Interviewer: How does a minibinder grip a site that mixes charged side chains, exposed backbone and greasy helical patches? The target is a DUF3303 domain-containing protein from Thermoplasma.

Target sequence: MAFVIFKSKGDDENAINNFLQEDRVSRMTVLKRDGSMYGEDGTIYLFEGNDEAVNYVKSIKPASMVELDSKEAEKIYRKIKEENDNAEEGMGFVFG

Starting binder, 86 residues: SLEKQLRQFQAIADKILKEEGISKLESFKYQNLIQGIYRSSVEWRKNPSKRKEIYDIRLNEIERYAPPNSKIYKLLLYILKKLFSQ

Computed backbone of the complex, before any changes:
């Protein structure tokens, strides 16, 4: 499973929404987070998929979105995956 | 830390929203609401004279966005109470 993370200052909402609704992009797993929670300015968007899908989103992303450095992106990806893996246990704390 | 709790709440929210079949863009609106609750909790702690006003604004947003008695509604109330407890 490949991934990519883009960041945005949030000043191009229409273009970003159109990008997210594009047919192939809409079929990918996409997570949105406040970048400040991960040491980044603006909003971050995590895309997961096979290599072809990840390359496709890189090719059509809006100009206002910037791909994070791969080393930084991997650190953020691992943190998000860990949080997602723990979400079922967290539901027990909230609803139990 | 509150930041770690927020990140965990966001992961839980995405899981619930996916299970409920909520669209990706609608789910992002809920994530924005959660981020707003967190930011308001910081303001709430700093402004004792405005605490009721700040709390009520976010409670009203939860009541407008989330279906009554849904899992996402219960999560949002839990987040509000947890972050506004200091």
């Amino acid at each position: 499973m490949a991934f990519v993370i883009f960041k945005s200052k949030g000043d191009d909402e229409n273009a970003i929404n159109n990008f997210l609704q594009e047919d192939r992009v809409s079929r990918m797993t996409v997570l949105k987070r406040d970048g400040s929670m991960y040491g980044e300015d603006g909003t971050i968007y995590l895309f997961e998929g096979n290599d072809e899908a990840v390359n496709y989103v890189k090719s059509i992303k809006p100009a206002s979105m910037v791909e994070l450095d791969s080393k930084e992106a991997e650190k953020i990806y691992r943190k998000i995956k860990e949080e997602n893996d723990n979400a079922e246990e967290g539901m027990g704390f909230v609803f139990g | 830390s509150l930041e770690k709790q927020l990140r965990q709440f966001q992961a839980i929210a995405d899981k619930i929203l996916k299970e409920e079949g909520i669209s990706k863009l609608e789910s992002f609106k809920y994530q924005n609401l959660i981020q707003g609750i967190y930011r308001s909790s910081v303001e709430w702690r700093k402004n004792p004279s405005k605490r009721k006003e700040i709390y009520d604004i976010r409670l009203n947003e939860i009541e407008r966005y989330a279906p009554p008695n849904s899992k996402i509604y219960k999560l949002l109330l839990y987040i509000l109470k947890k972050l506004f407890s200091q």

Designer: It has to cover nonpolar surface while giving buried polar groups partners. All structures and outcomes here are computed predictions, not measurements. Each variant mutates the parent, the best binder so far.

Interviewer: In the binder's first helix, Ala11 rests against target Glu83. What does Ala11 to Trp do?

Designer: It is predicted to be very harmful. No reliable binding pose emerges, probably because the indole ring lacks room where a methyl fits.

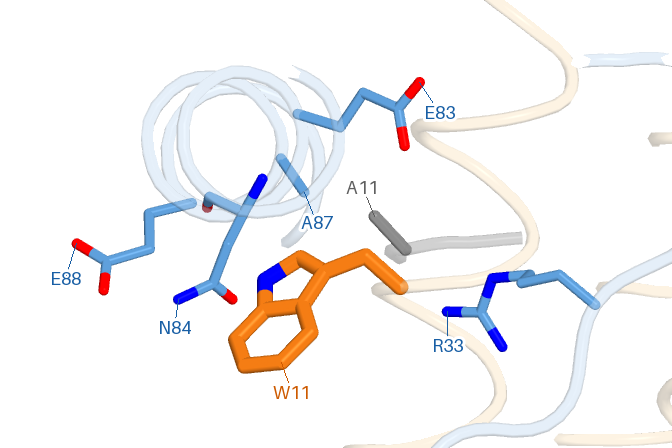
Ala11 to Trp near target Glu83 and Ala87, with the old side chain gray, the new orange and target residues blue. Throughout, dashed lines are the polar contacts of just the one model drawn; only those that persist from model to model count as bonds in the text.

Interviewer: Arg7 pairs with target Glu83 and touches Met37, Tyr38 and Lys79; Gln8 hydrogen-bonds to Glu83's backbone; Ile12 meets target Ala87 and Gly90. What about Arg7 to Met, Gln8 to Phe and Ile12 to Val?

Designer: That variant is a far poorer predicted binder, with no dependable placement. Losing both polar links to Glu83 may matter, but no mutation is isolated.

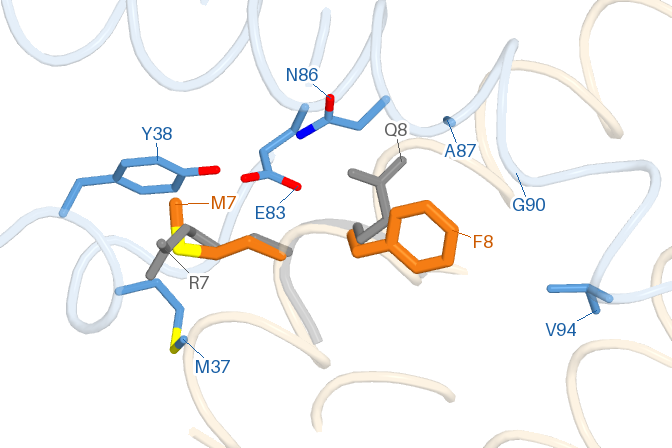
Arg7 to Met and Gln8 to Phe near target Met37, Tyr38 and Glu83.

Interviewer: And Ile12 to Tyr, with Glu19 to Asp beside the target's like-charged Glu88?

Designer: Predicted binding diminishes sharply, and the pose is uncertain. Tyrosine may be too bulky against the target helix, though Asp19 could contribute.

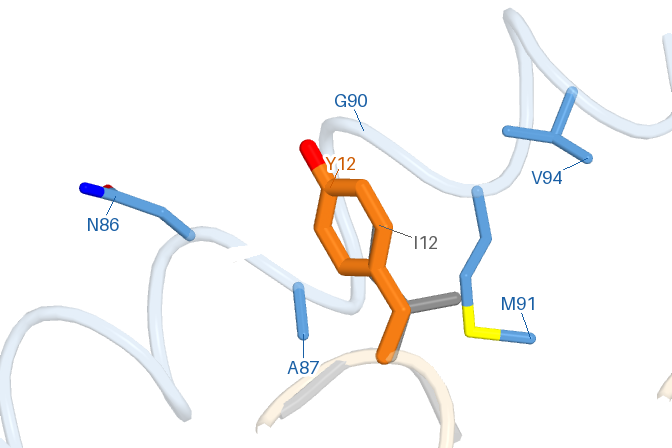
Ile12 to Tyr near target Ala87, Gly90 and Met91.

Interviewer: Phe28 covers target Leu20, Val30, Lys32 and Tyr45, while Leu75 touches target Val94. Suppose Phe28 to Gln and Leu75 to Gly?

Designer: The pair is predicted to be very harmful, leaving no convincing complex. Both remove nonpolar surface, and glycine may also loosen its helix.

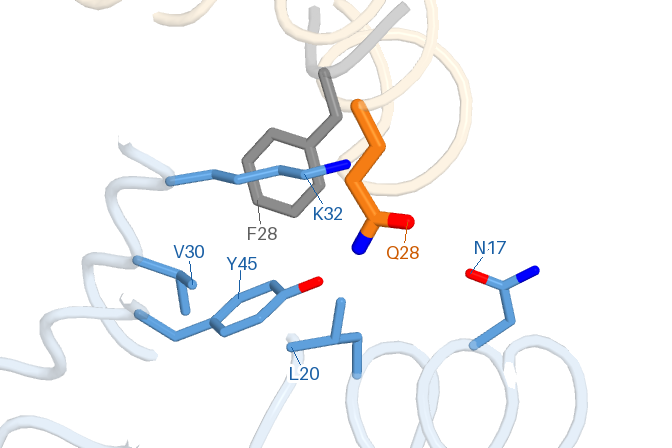
Phe28 to Gln near target Leu20, Val30 and Lys32.

Interviewer: In the second helix, Lys24 hydrogen-bonds to the backbone of target Ser26 and Met28 and leans on Val30. Lys24 to Gln?

Designer: This is a better predicted binder and becomes the parent. Gln24 bonds to the backbone of target Met28 and Val30. An amide both donates and accepts hydrogen bonds, which probably suits an exposed strand.

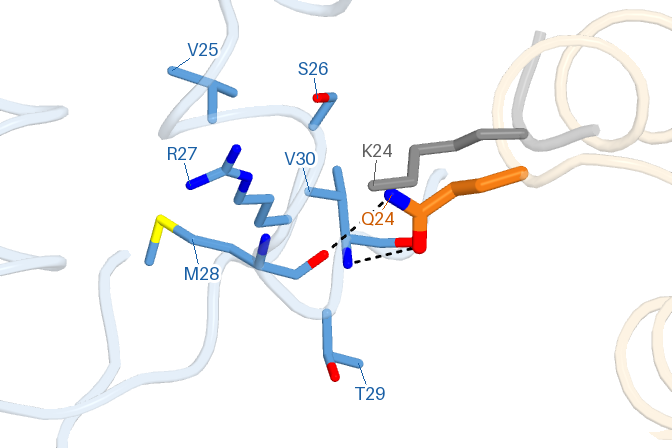
Lys24 to Gln near target Ser26, Met28 and Val30.

Interviewer: Phe9 grazes target Val94, Asp14 forms a salt bridge with target Arg33, and Gln35 lies against target Asp34. What of Phe9 to Met, Asp14 to Gly and Gln35 to Leu?

Designer: They are predicted to diminish binding greatly, with no trustworthy pose. Glycine cannot keep the salt bridge, one of several possible causes.

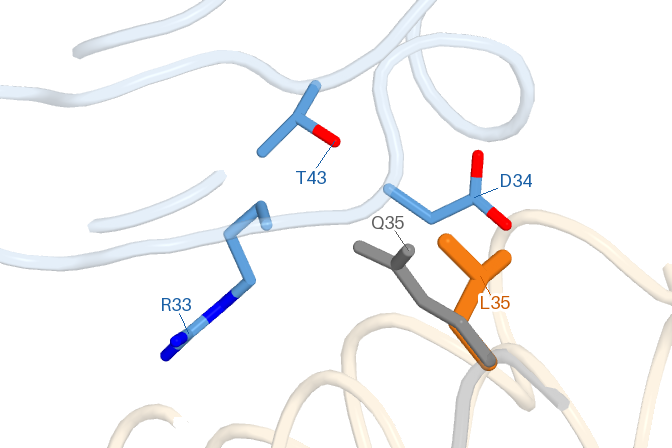
Gln35 to Leu, laid onto the parent's pose, near target Arg33 and Asp34.

Interviewer: Glu3 touches target Met37. How about Glu3 to Lys, with Asp14 to Glu and Gln35 to His?

Designer: A much poorer predicted binder results, its position unresolved. Keeping the charge at position 14 does not protect this combination, and the culprit is unclear.

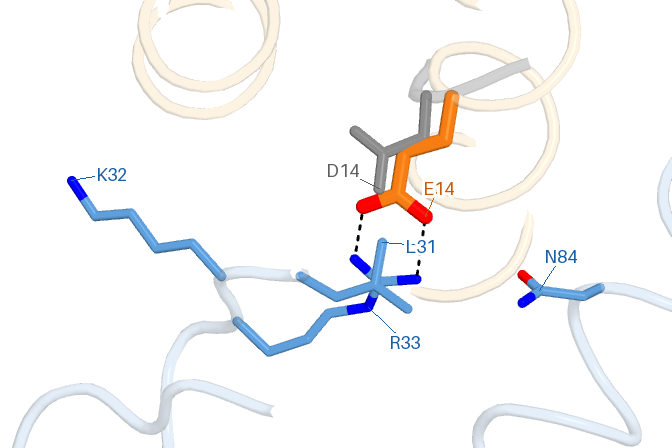
Asp14 to Glu near target Leu31 and Arg33.

Interviewer: Take Gln35 to Asp, beside target Asp34, with Lys71 to Arg, where the lysine only brushes target Met91 and Phe95.

Designer: Together they are predicted to boost binding greatly, and both are kept. Arg71 remains peripheral, Asp35 sits near a like charge, and binder Arg39 loses its salt bridge to Asp34. Meanwhile, binder Gln10 gains a backbone hydrogen bond with target Arg33, and Phe28 reaches target Leu31. The binder may settle differently, but these contacts hardly explain so large a gain.

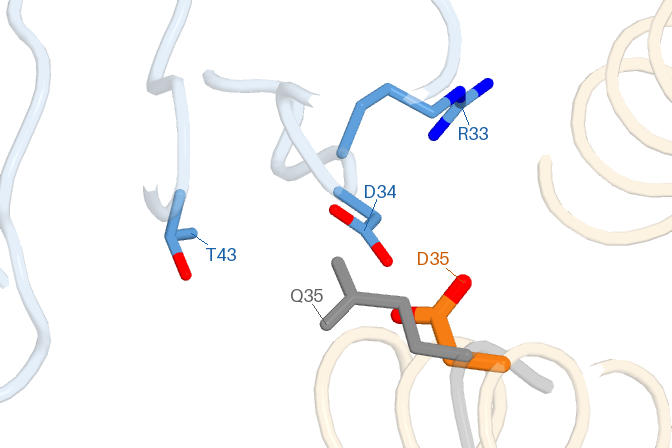
Gln35 to Asp near target Arg33 and Asp34.

Interviewer: In the fourth helix, Tyr78 contacts target Val94. Tyr78 to Phe?

Designer: It is predicted to be harmless, with no real gain, so the parent stays. The ring touches target Phe93 as well as Val94, and the hydroxyl seems dispensable.

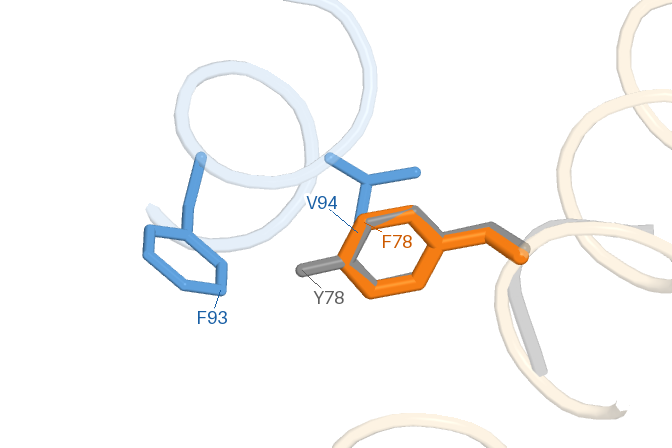
Tyr78 to Phe near target Phe93 and Val94.

Interviewer: What happens with Glu3 to Pro, at the contact with target Met37?

Designer: Predicted binding diminishes steeply. Proline scarcely reaches Met37, and binder Gln8 and Gln10 lose their hydrogen bonds to target Glu83 and Arg33, suggesting the first helix shifts.

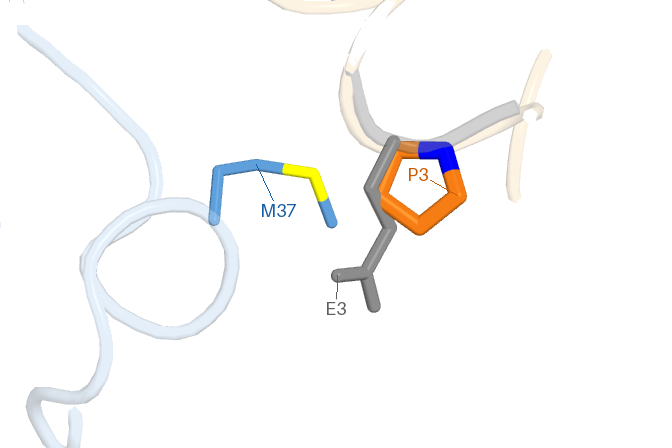
Glu3 to Pro near target Met37.

Interviewer: Phe28 now spans target Leu20, Val30, Leu31 and Lys32, while Arg39 skims target Asp34. Phe28 to Ile with Arg39 to Lys?

Designer: That is a poorer predicted binder. Ile28 keeps only Leu20 and Lys32, Lys39 stays marginal, and first-helix hydrogen bonds disappear. Binder Asp35 gains a salt bridge with target Lys32, apparently too little compensation.

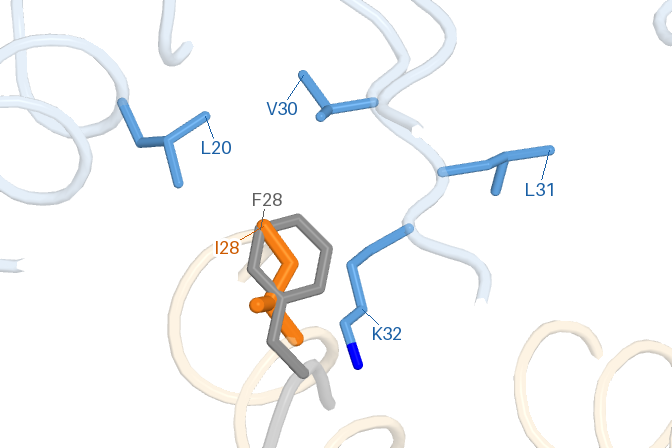
Phe28 to Ile near target Leu20, Val30, Leu31 and Lys32.

Interviewer: Gln10 lies against target Arg33 and bonds with it; Lys52 has no lasting target contact. What about Gln10 to His, Arg39 to Lys and Lys52 to Glu?

Designer: The set is predicted to be harmful. His10 touches target Arg33 and Met37 without the hydrogen bond, and binder Tyr38 leaves Met37. Lys39 and Glu52 gain no contacts, so suspicion falls on histidine.

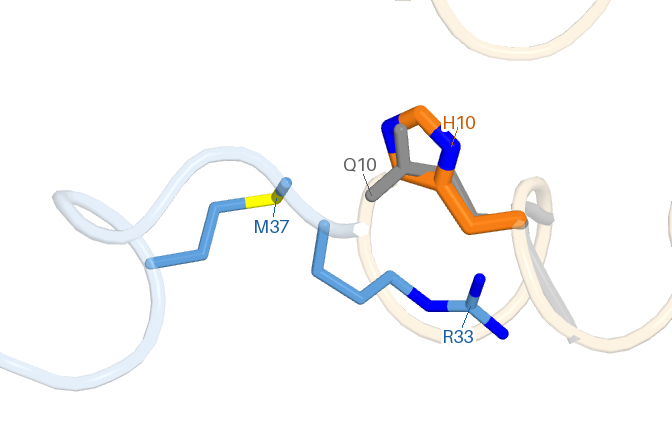
Gln10 to His near target Arg33 and Met37.

Interviewer: And Gln10 to His alone?

Designer: It too is predicted to diminish binding, so histidine suffices. The same losses recur, Phe28 leaves target Leu31, and Gln8 switches from target Glu83's backbone to Asn86's. The rigid ring probably cannot copy glutamine's fit.

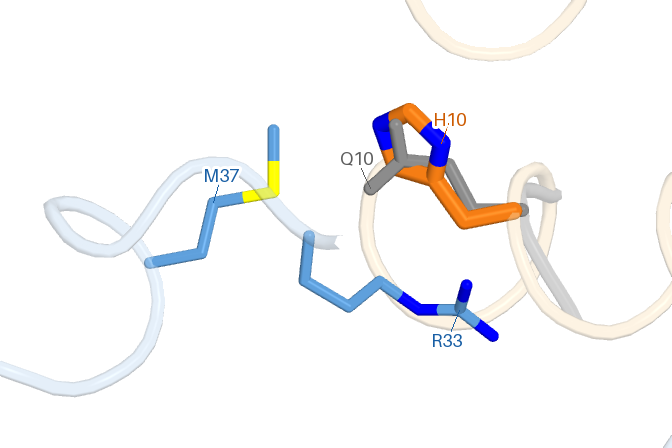
Gln10 to His alone, near target Arg33 and Met37.

Interviewer: What about Phe28 to Ile alone, on the patch around target Val30?

Designer: It is a far poorer predicted binder. Ile28 again misses Val30 and Leu31, Gln8 and Gln10 lose hydrogen bonds, and binder Ile16 leaves target Met91. The broad ring likely helps seat the whole binder. Lys39 seems to soften the damage in the earlier pair.

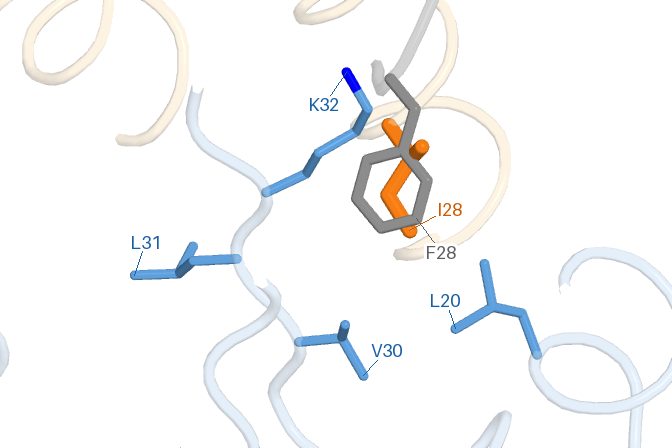
Phe28 to Ile alone, near target Leu20, Val30, Leu31 and Lys32.

Interviewer: Arg7 bridges to target Glu83 and, in this parent, bonds to Met37's backbone. Consider Arg7 to Lys, with Leu75 to Phe against target Val94.

Designer: The combination is predicted to be very harmful, and no clear pose survives. Lysine may not reach both of arginine's partners, or phenylalanine may crowd its neighbors.

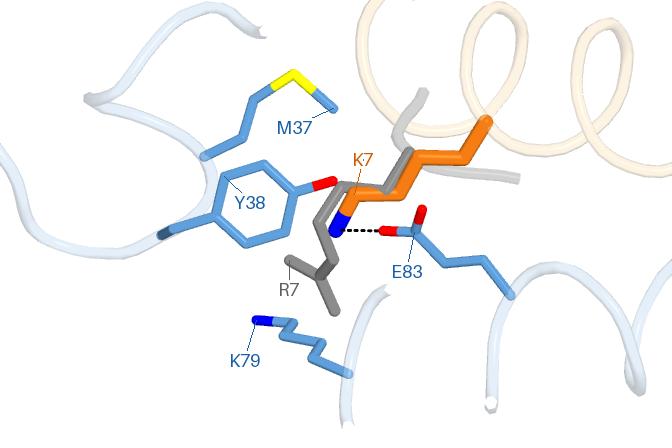
Arg7 to Lys near target Met37, Tyr38, Lys79 and Glu83.

Interviewer: Binder Asn32 hydrogen-bonds to target Lys32, Glu63 has no stable target contact, and Tyr78 meets target Val94. Asn32 to Asp, Glu63 to Lys and Tyr78 to Phe?

Designer: They are predicted to be helpful, and all enter the parent. Asp32 forms a salt bridge with Lys32, Phe78 adds target Phe93, and Lys63 stays off the interface. Since Phe78 alone changes little, the salt bridge is a plausible cause, though Lys63 or a joint effect could matter.

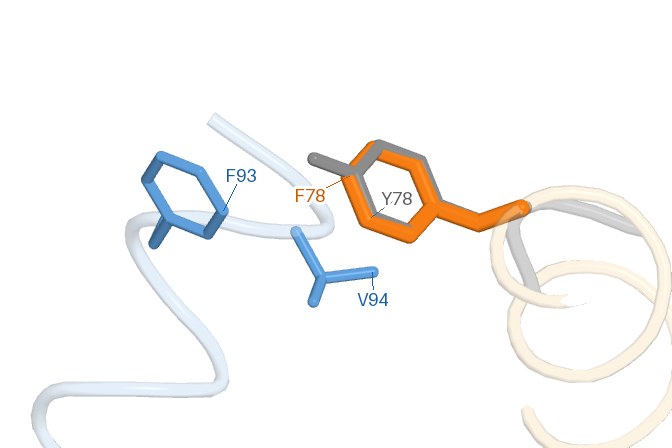
Tyr78 to Phe near target Phe93 and Val94.

Interviewer: Asp14 still pairs with target Arg33, and Glu19 sits near target Glu88. Asp14 to Pro with Glu19 to Asp?

Designer: This gives a much poorer predicted binder with no credible pose. Proline removes the charge and probably disrupts the helix, though Asp19's share is unknown.

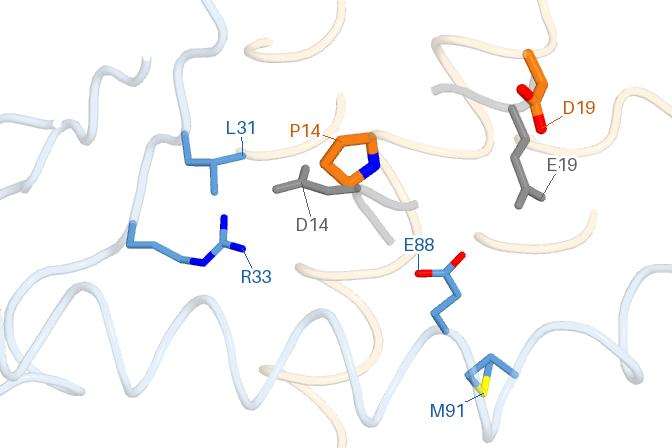
Asp14 to Pro and Glu19 to Asp near target Arg33 and Glu88.

Interviewer: Which design is best overall?

Designer: The one carrying Lys24 to Gln, Asn32 to Asp, Gln35 to Asp, Glu63 to Lys, Lys71 to Arg and Tyr78 to Phe. It is a far better predicted binder than the start, with a confidently modelled interface.

Final sequence: SLEKQLRQFQAIADKILKEEGISQLESFKYQDLIDGIYRSSVEWRKNPSKRKEIYDIRLNEIKRYAPPNSRIYKLLLFILKKLFSQ

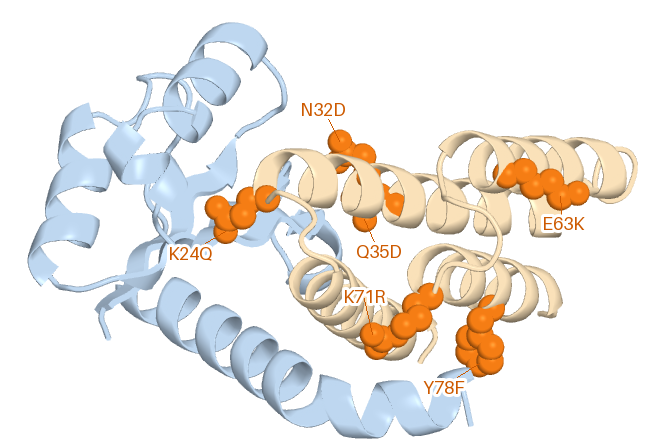
The final complex, target pale blue and binder pale orange, with side chains that differ from the start as orange spheres.

Interviewer: What does this target want from a binder?

Designer: Along the target strand, the predictions favor an amide at binder position 24 for backbone hydrogen bonds, a broad aromatic ring at 28, and glutamine over histidine at 10. Single mutations support those choices, and a small residue at 11.

Less directly, they favor binder Arg7, Asp14 and Asp32 opposite target Glu83, Arg33 and Lys32, and nonpolar side chains at 12, 16, 75 and 78 against the target's last helix. Asp35 and Arg71 are favored as a pair, for unclear reasons. The predictions argue against great bulk at 11, a smaller side chain at 28, proline at 3 and, from combined mutations only, proline or glycine at 14.